The target was Activator of Hsp90 ATPase homologue 1/2-like C-terminal domain-containing protein, from Flavobacteriales.

Target sequence: MHEIVLVQQRVNAPAEKVWKAITDKAQMKEWYFDIPDFDLEVHHEFNFYESGEERKFHHHGEILEIIPNEKLKHTWSYPEFSKEKSIVKWKLQENEGGTLVTLTHKGLENFDHLGKDFQKGNFIQGWNEIIGKSLKNFVEN

Starting nanobody, numbered sequentially along the chain: QLQLVESGGGLVQAGGSMRLSCAASRNISHFEVGWHRQAPGKQRELVAKIYETETDYADSVKGRFTISRDNTKNTVYLQMNSLKVEDTAVYYCAAVLRGMMLYYWGQGTQVTVSS

Modelled complex:
């Protein structure tokens, strides 16, 4: 069984603005995560934590593919909990002054052994909130 | 962006009670919501959290504090009974997207317990 989280959201902003929102670390800090070591370069690795005091959830990513204003593909993993990785892909399709944002997240079954926090349903809910509310509000206002 | 506003803090005598509220700017029923506190010179610590109907408490507050939520008002509460001087802290509300582990924090409300 190969299940993929897929979230689509149209935003009333041009693709270039959405692209900067998902690739500029100063902007990401305003609506997404604080990723101080992010740099937009294929093979660049970046790290971030939840904003809690314990720094319990080390997130790690590696950029796999960049097509400016169109596609960003990177890994998503928790290296202190598992050697497994998942894949996130952002796709931007501009039409008539707006942009359709499509996110896919595959390989989440690799994290099933980590417990309830990492169930696929949480990622579906999370990406819908992040893209459907946080990103949309950021790029439209 | 999601805004969280804490209220209900202030000065209270040891042994007293106080209720904190965390009001969200939109629906947070799909978030894990927690109360954290930070005493002067100490690290911020989780006090209580609620996700759906599941609750969890720090050992230091079990039996004295109760977390609850009213999703129709986008509000989470912390009922604090039998307060002790060591409960003195700034109390912060946090909403968390599990899986992602993305946190949204309020600005905090001061609770001071006097002897």

Every structure and binding effect that follows was computed, and none was measured.

## Trial 1: Tyr103

We began with the binder replacement Tyr103→His, and predicted binding was far weaker. In the starting design, our first template, this CDR3 tyrosine rested against target Glu50. With histidine, the binder could not be placed reliably, perhaps because the smaller ring covered that surface poorly.

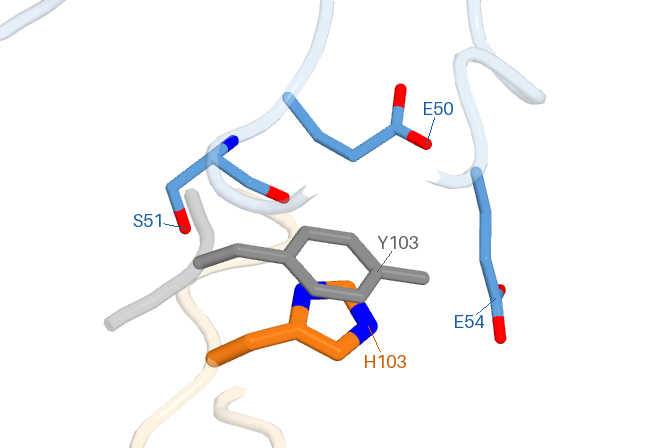
Tyr103→His, with the old side chain gray, the new one orange, and target Glu50, Ser51 and Glu54 blue. Only one of the repeated predictions is pictured each time, with dashes for its possible hydrogen bonds; the description keeps to bonds found in a majority of the models.

## Trial 2: Met100 and Tyr104

With Met100→Tyr and Tyr104→Lys in CDR3, predicted affinity fell sharply. Met100 had nestled among target Trp76, Phe123, Gly126, Trp127 and Ile130, while Tyr104 only grazed target Ser134. No dependable complex emerged. Tyrosine may have been too bulky for that hydrophobic pocket, although neither replacement was tested alone.

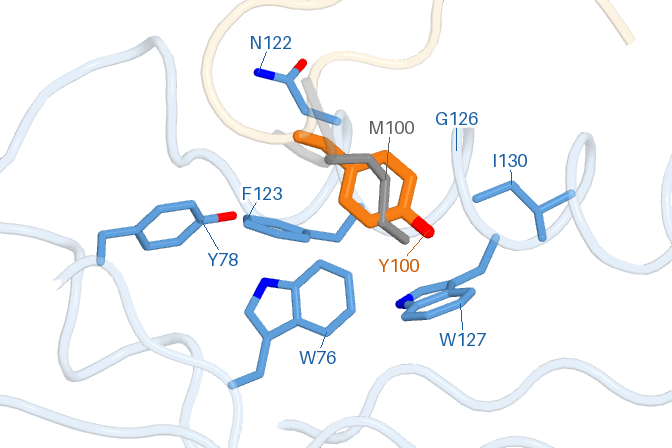
Met100→Tyr among target Trp76, Phe123, Trp127 and Ile130.

## Trial 3: Tyr103 and Tyr104

Tyr103→Lys came with Tyr104→Leu, and the modelled interface deteriorated badly. The rings beside target Glu50 and Ser134 were gone, and the binder's position became uncertain. A positive charge might have seemed a natural partner for glutamate, but both trials at position 103 hinted that tyrosine's broad face mattered more.

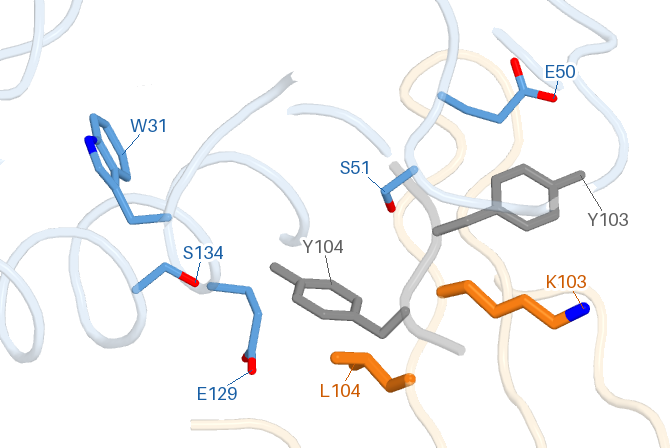
Tyr103→Lys and Tyr104→Leu near target Trp31, Glu50 and Ser134.

## Trial 4: Met100

Met100→Leu made predicted binding stronger and gave us a new template. Leucine touched the same pocket residues and kept the backbone hydrogen bond to target His59, while binder Arg98 gained packing against target Asp117. Being less flexible than methionine, leucine may have filled the pocket at a smaller cost in freedom.

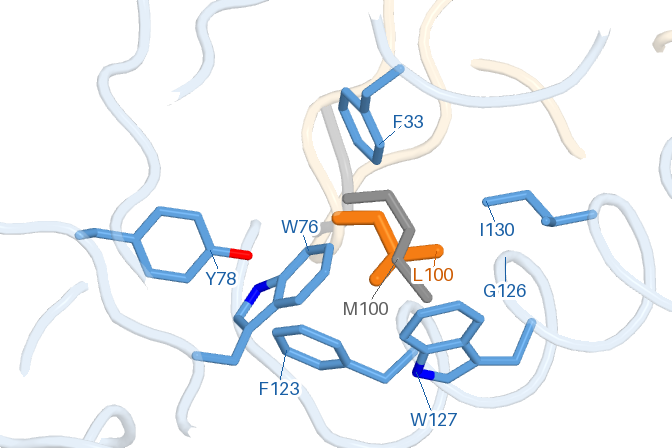
Met100→Leu among target Phe33, Trp76, Phe123 and Trp127.

## Trial 5: Phe31 and Tyr51

After Phe31→Arg in CDR1 and Tyr51→Ser in CDR2, predicted affinity fell steeply. Phenylalanine had leaned on target Glu129, and tyrosine had hydrogen-bonded to target Asn122 and Gln125. Arginine merely brushed target Asp117 and Asn122, and serine found no lasting partner. The binder shifted, and its Gln1 and His30 lost contacts too. Either replacement could have contributed.

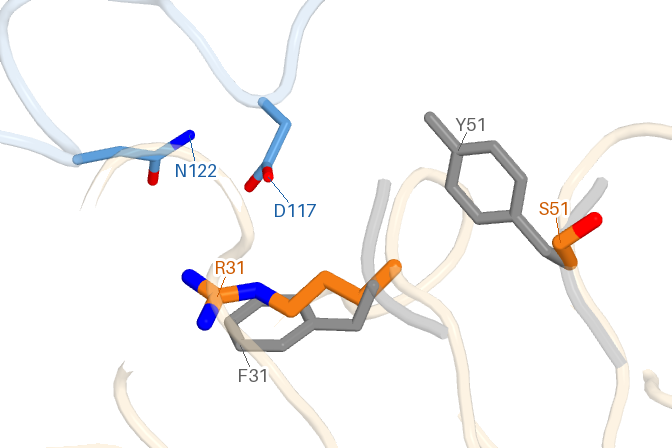
Phe31→Arg and Tyr51→Ser near target Asp117 and Asn122, with the old binder laid onto the new pose.

## Trial 6: Gly99 and Met101

Pairing Gly99→Gln with Met101→Ile in CDR3 left predicted binding much weaker. Glycine's backbone had hydrogen-bonded to target Tyr78 and Asp117, and methionine had lain against target Phe57, Asp117 and Phe118. The variant had no trustworthy placement, possibly because a side chain at 99 crowded that close backbone approach.

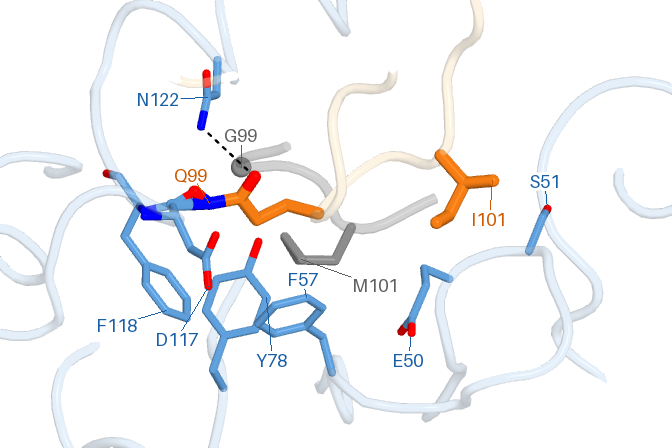
Gly99→Gln and Met101→Ile near target Phe57, Tyr78, Asp117 and Phe118.

## Trial 7: Met101

Met101→Leu left predicted affinity about the same, so the template kept methionine. Leucine still touched target Phe57 and Phe118, exchanging Asp117 for Tyr78, though a salt bridge and some packing were lost elsewhere. This aromatic patch seemed content with either hydrophobic side chain.

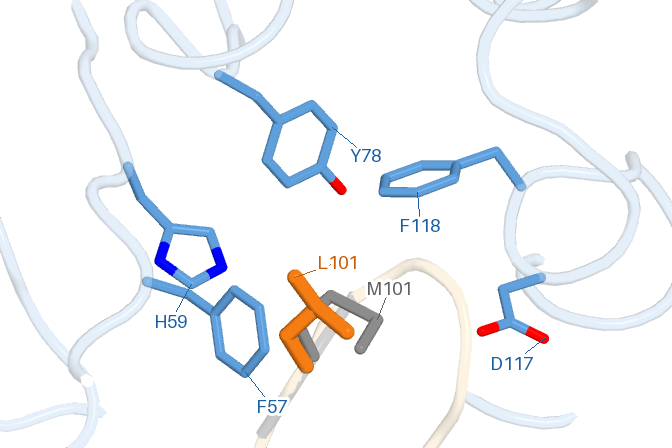
Met101→Leu beside target Phe57, Tyr78 and Phe118.

## Trial 8: His30 and Gly99

Under His30→Tyr and Gly99→Met, the modelled interface deteriorated severely. His30, in CDR1, had packed against target Glu129 and hydrogen-bonded to it. The new complex was too uncertain to read contacts from. Suspicion again fell on the missing glycine, though losing the histidine could also have mattered.

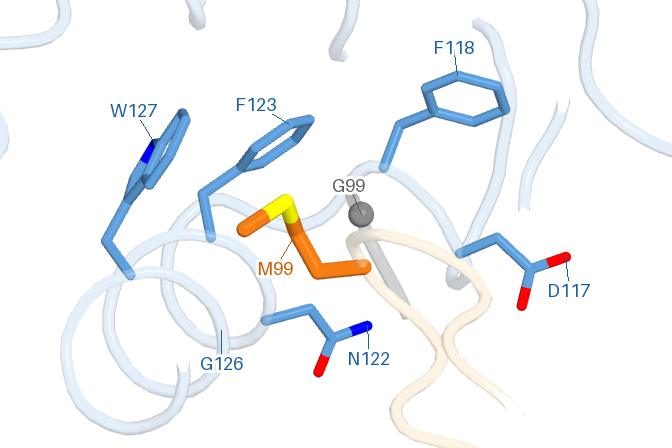
Gly99→Met near target Asp117, Asn122 and Phe123.

## Trial 9: Leu102

With Leu102→Lys in CDR3, predicted affinity rose, and lysine joined Leu100 in the template. It preserved leucine's packing against target Phe33 and Ile130 and added a hydrogen bond to the backbone of target Tyr32. Its hydrocarbon stem apparently did leucine's job while its amino group offered something extra. The binder's framework also gained contacts with target Ser51, Glu53 and Glu54, although its Arg44 lost a salt bridge.

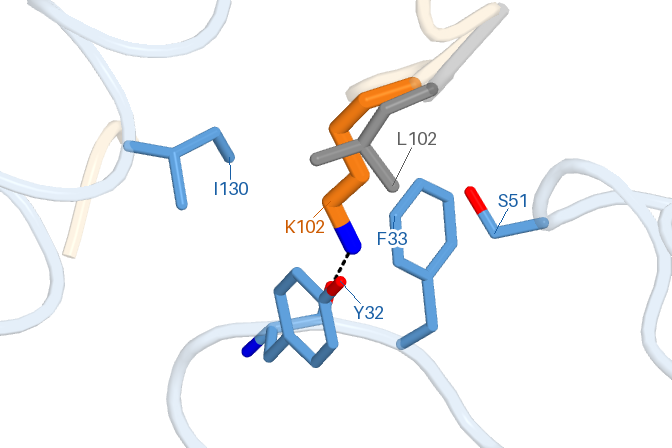
Leu102→Lys beside target Tyr32, Phe33 and Ile130.

## Trial 10: Gly99

Gly99→Lys, on its own, made predicted binding far weaker. Lysine kept the hydrogen bond to target Tyr78, formed a salt bridge with Asp112 and lay along Gly121, Asn122 and Phe123. Yet the backbone bond to target Asp117 disappeared, as did hydrogen bonds from binder Gln1 and Tyr51. The new contacts apparently could not repay the loss of glycine's close fit.

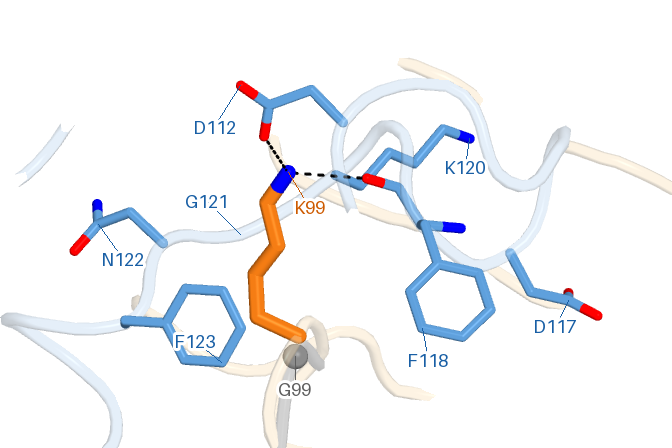
Gly99→Lys near target Asp112, Asp117, Asn122 and Phe123.

## Trial 11: Arg98

Next came Arg98→Gly in CDR3, and predicted affinity fell a long way. Arginine had packed against target Asp117 and Asn122 and formed a salt bridge with the aspartate. Glycine hardly reached either. Lost contact, a floppier loop or both could have been responsible.

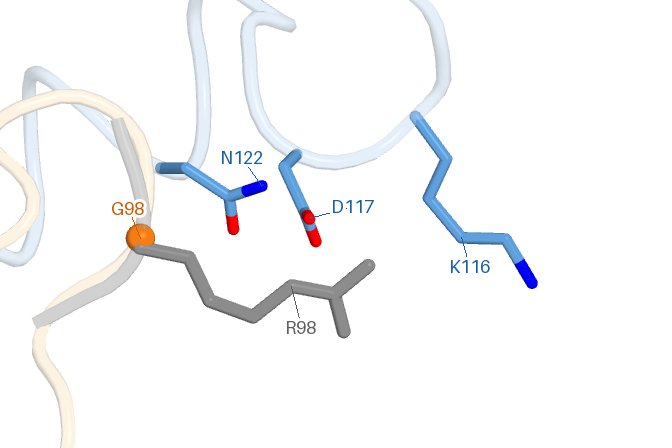
Arg98→Gly beside target Lys116, Asp117 and Asn122.

## Trial 12: Met101

Met101→Ile made little difference to predicted binding and was not carried forward. Isoleucine held on to target Phe57 and Phe118, gave up Asp117, and added His59 and Tyr78, amid gains and losses elsewhere. This tolerance pointed to Gly99→Gln as the likelier problem in trial 6.

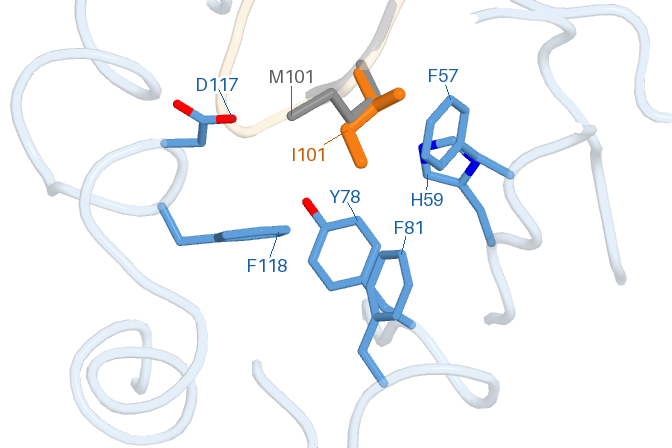
Met101→Ile among target Phe57, His59, Tyr78 and Phe118.

## Trial 13: Tyr51

With Tyr51→Phe, predicted affinity held roughly steady, and the template stayed as it was. Removing the hydroxyl removed the hydrogen bond to target Asn122, leaving only a glancing touch. That bond seemed to be worth little, perhaps because water could take its place.

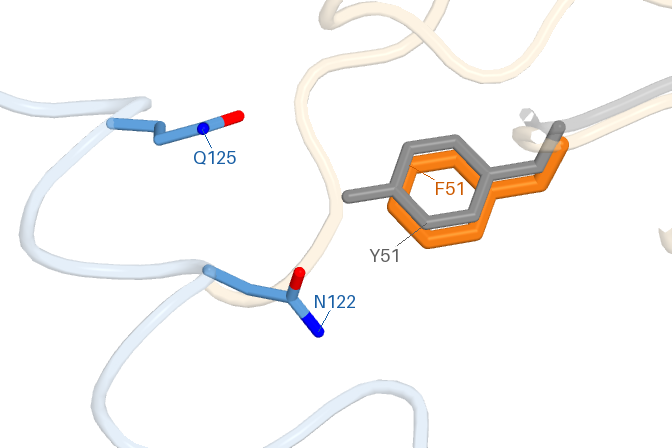
Tyr51→Phe near target Asn122 and Gln125.

## Trial 14: Arg26 and Arg98

Arg26→Trp and Arg98→Tyr together caused the modelled interface to deteriorate greatly. Arg26, in CDR1, had paired with target Glu129 and rested on Lys133, while Arg98 had paired with target Asp117. No convincing arrangement was found for the variant, so lost charge could not be separated from added bulk.

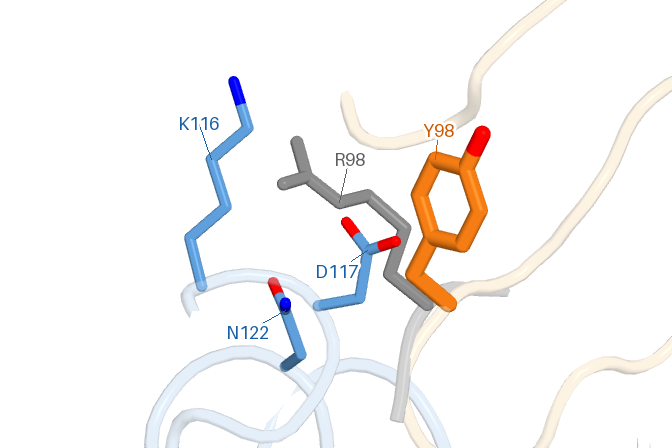
Arg98→Tyr near target Lys116, Asp117 and Asn122.

## Trial 15: Tyr51 and Arg98

When Tyr51→Ser was combined with Arg98→Thr, the modelled interface improved, and both entered the template. Serine gave up tyrosine's hydrogen bond to target Asn122 and made no stable contact. Threonine lost the salt bridge but still packed against target Asp117, and now hydrogen-bonded to Asn122 itself.

Neither replacement could claim the gain alone. Still, position 98 seemed to need a well-fitting side chain more than a charge, and Phe31→Arg became the stronger suspect in trial 5.

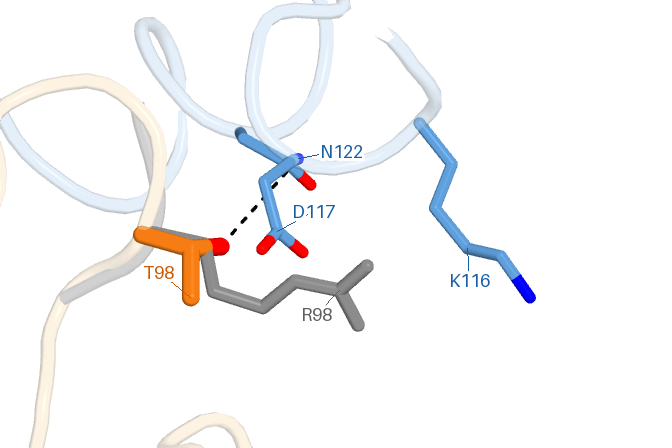
Arg98→Thr beside target Lys116, Asp117 and Asn122.

## Trial 16: Thr98 and Leu100

Thr98→Arg with Leu100→Lys made predicted binding much weaker. Threonine had engaged target Asp117 and Asn122, and leucine had occupied the hydrophobic pocket; the variant could not be positioned with confidence. Since arginine had served at 98 before, the likelier cause was the cost of burying lysine's charge among aromatic rings.

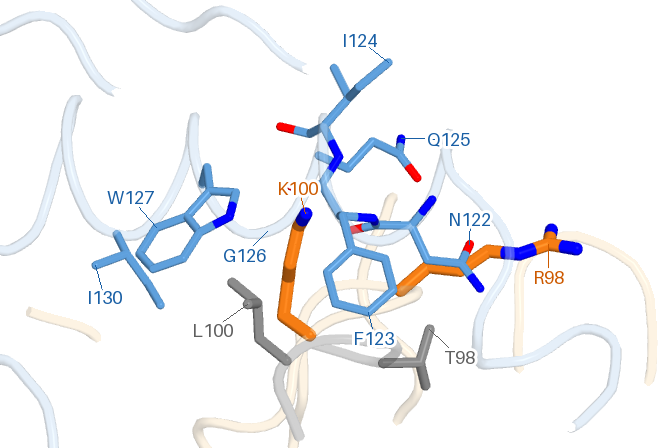
Leu100→Lys and Thr98→Arg near target Asn122, Phe123 and Trp127, with the variant laid onto the earlier design's pose.

## What the predictions favored

The best design came from trial 15 and carried Tyr51→Ser, Arg98→Thr, Met100→Leu and Leu102→Lys. Its interface was modelled confidently, and its predicted binding was far stronger than the starting design's.

Its sequence: QLQLVESGGGLVQAGGSMRLSCAASRNISHFEVGWHRQAPGKQRELVAKISETETDYADSVKGRFTISRDNTKNTVYLQMNSLKVEDTAVYYCAAVLTGLMKYYWGQGTQVTVSS

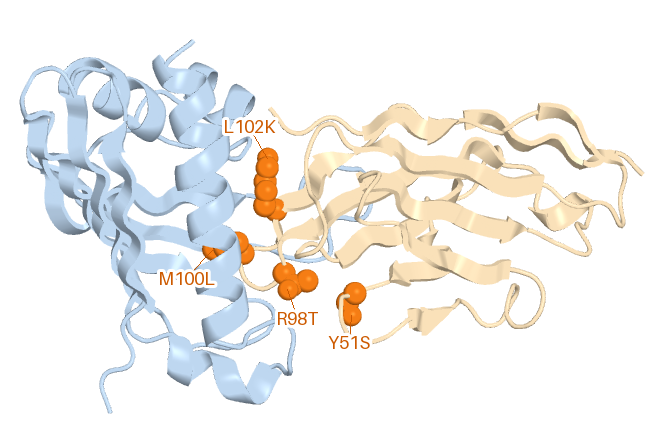
The whole final complex, with the target pale blue, the binder pale orange and side chains that differ from the start as orange spheres.

So what did this target want? The predictions favored an interface carried by the binder's CDR3. That meant glycine at 99 for a close backbone approach, leucine at 100 in the aromatic pocket, and methionine, leucine or isoleucine at 101. Lysine at 102 combined packing with a hydrogen bond, and tyrosine at 103 covered target Glu50. Position 98 did best with a polar side chain reaching target Asp117 and Asn122, particularly threonine accompanied by serine at 51. In CDR1, Arg26, His30 and Phe31 gathered around target Glu129, though none was tested alone.

The predictions argued against adding a side chain at 99, removing the one at 98, or giving up tyrosine at 103. Less certainly, because those replacements came in pairs, they also disfavored a charge or a large ring at 100 and disruption of the CDR1 contacts.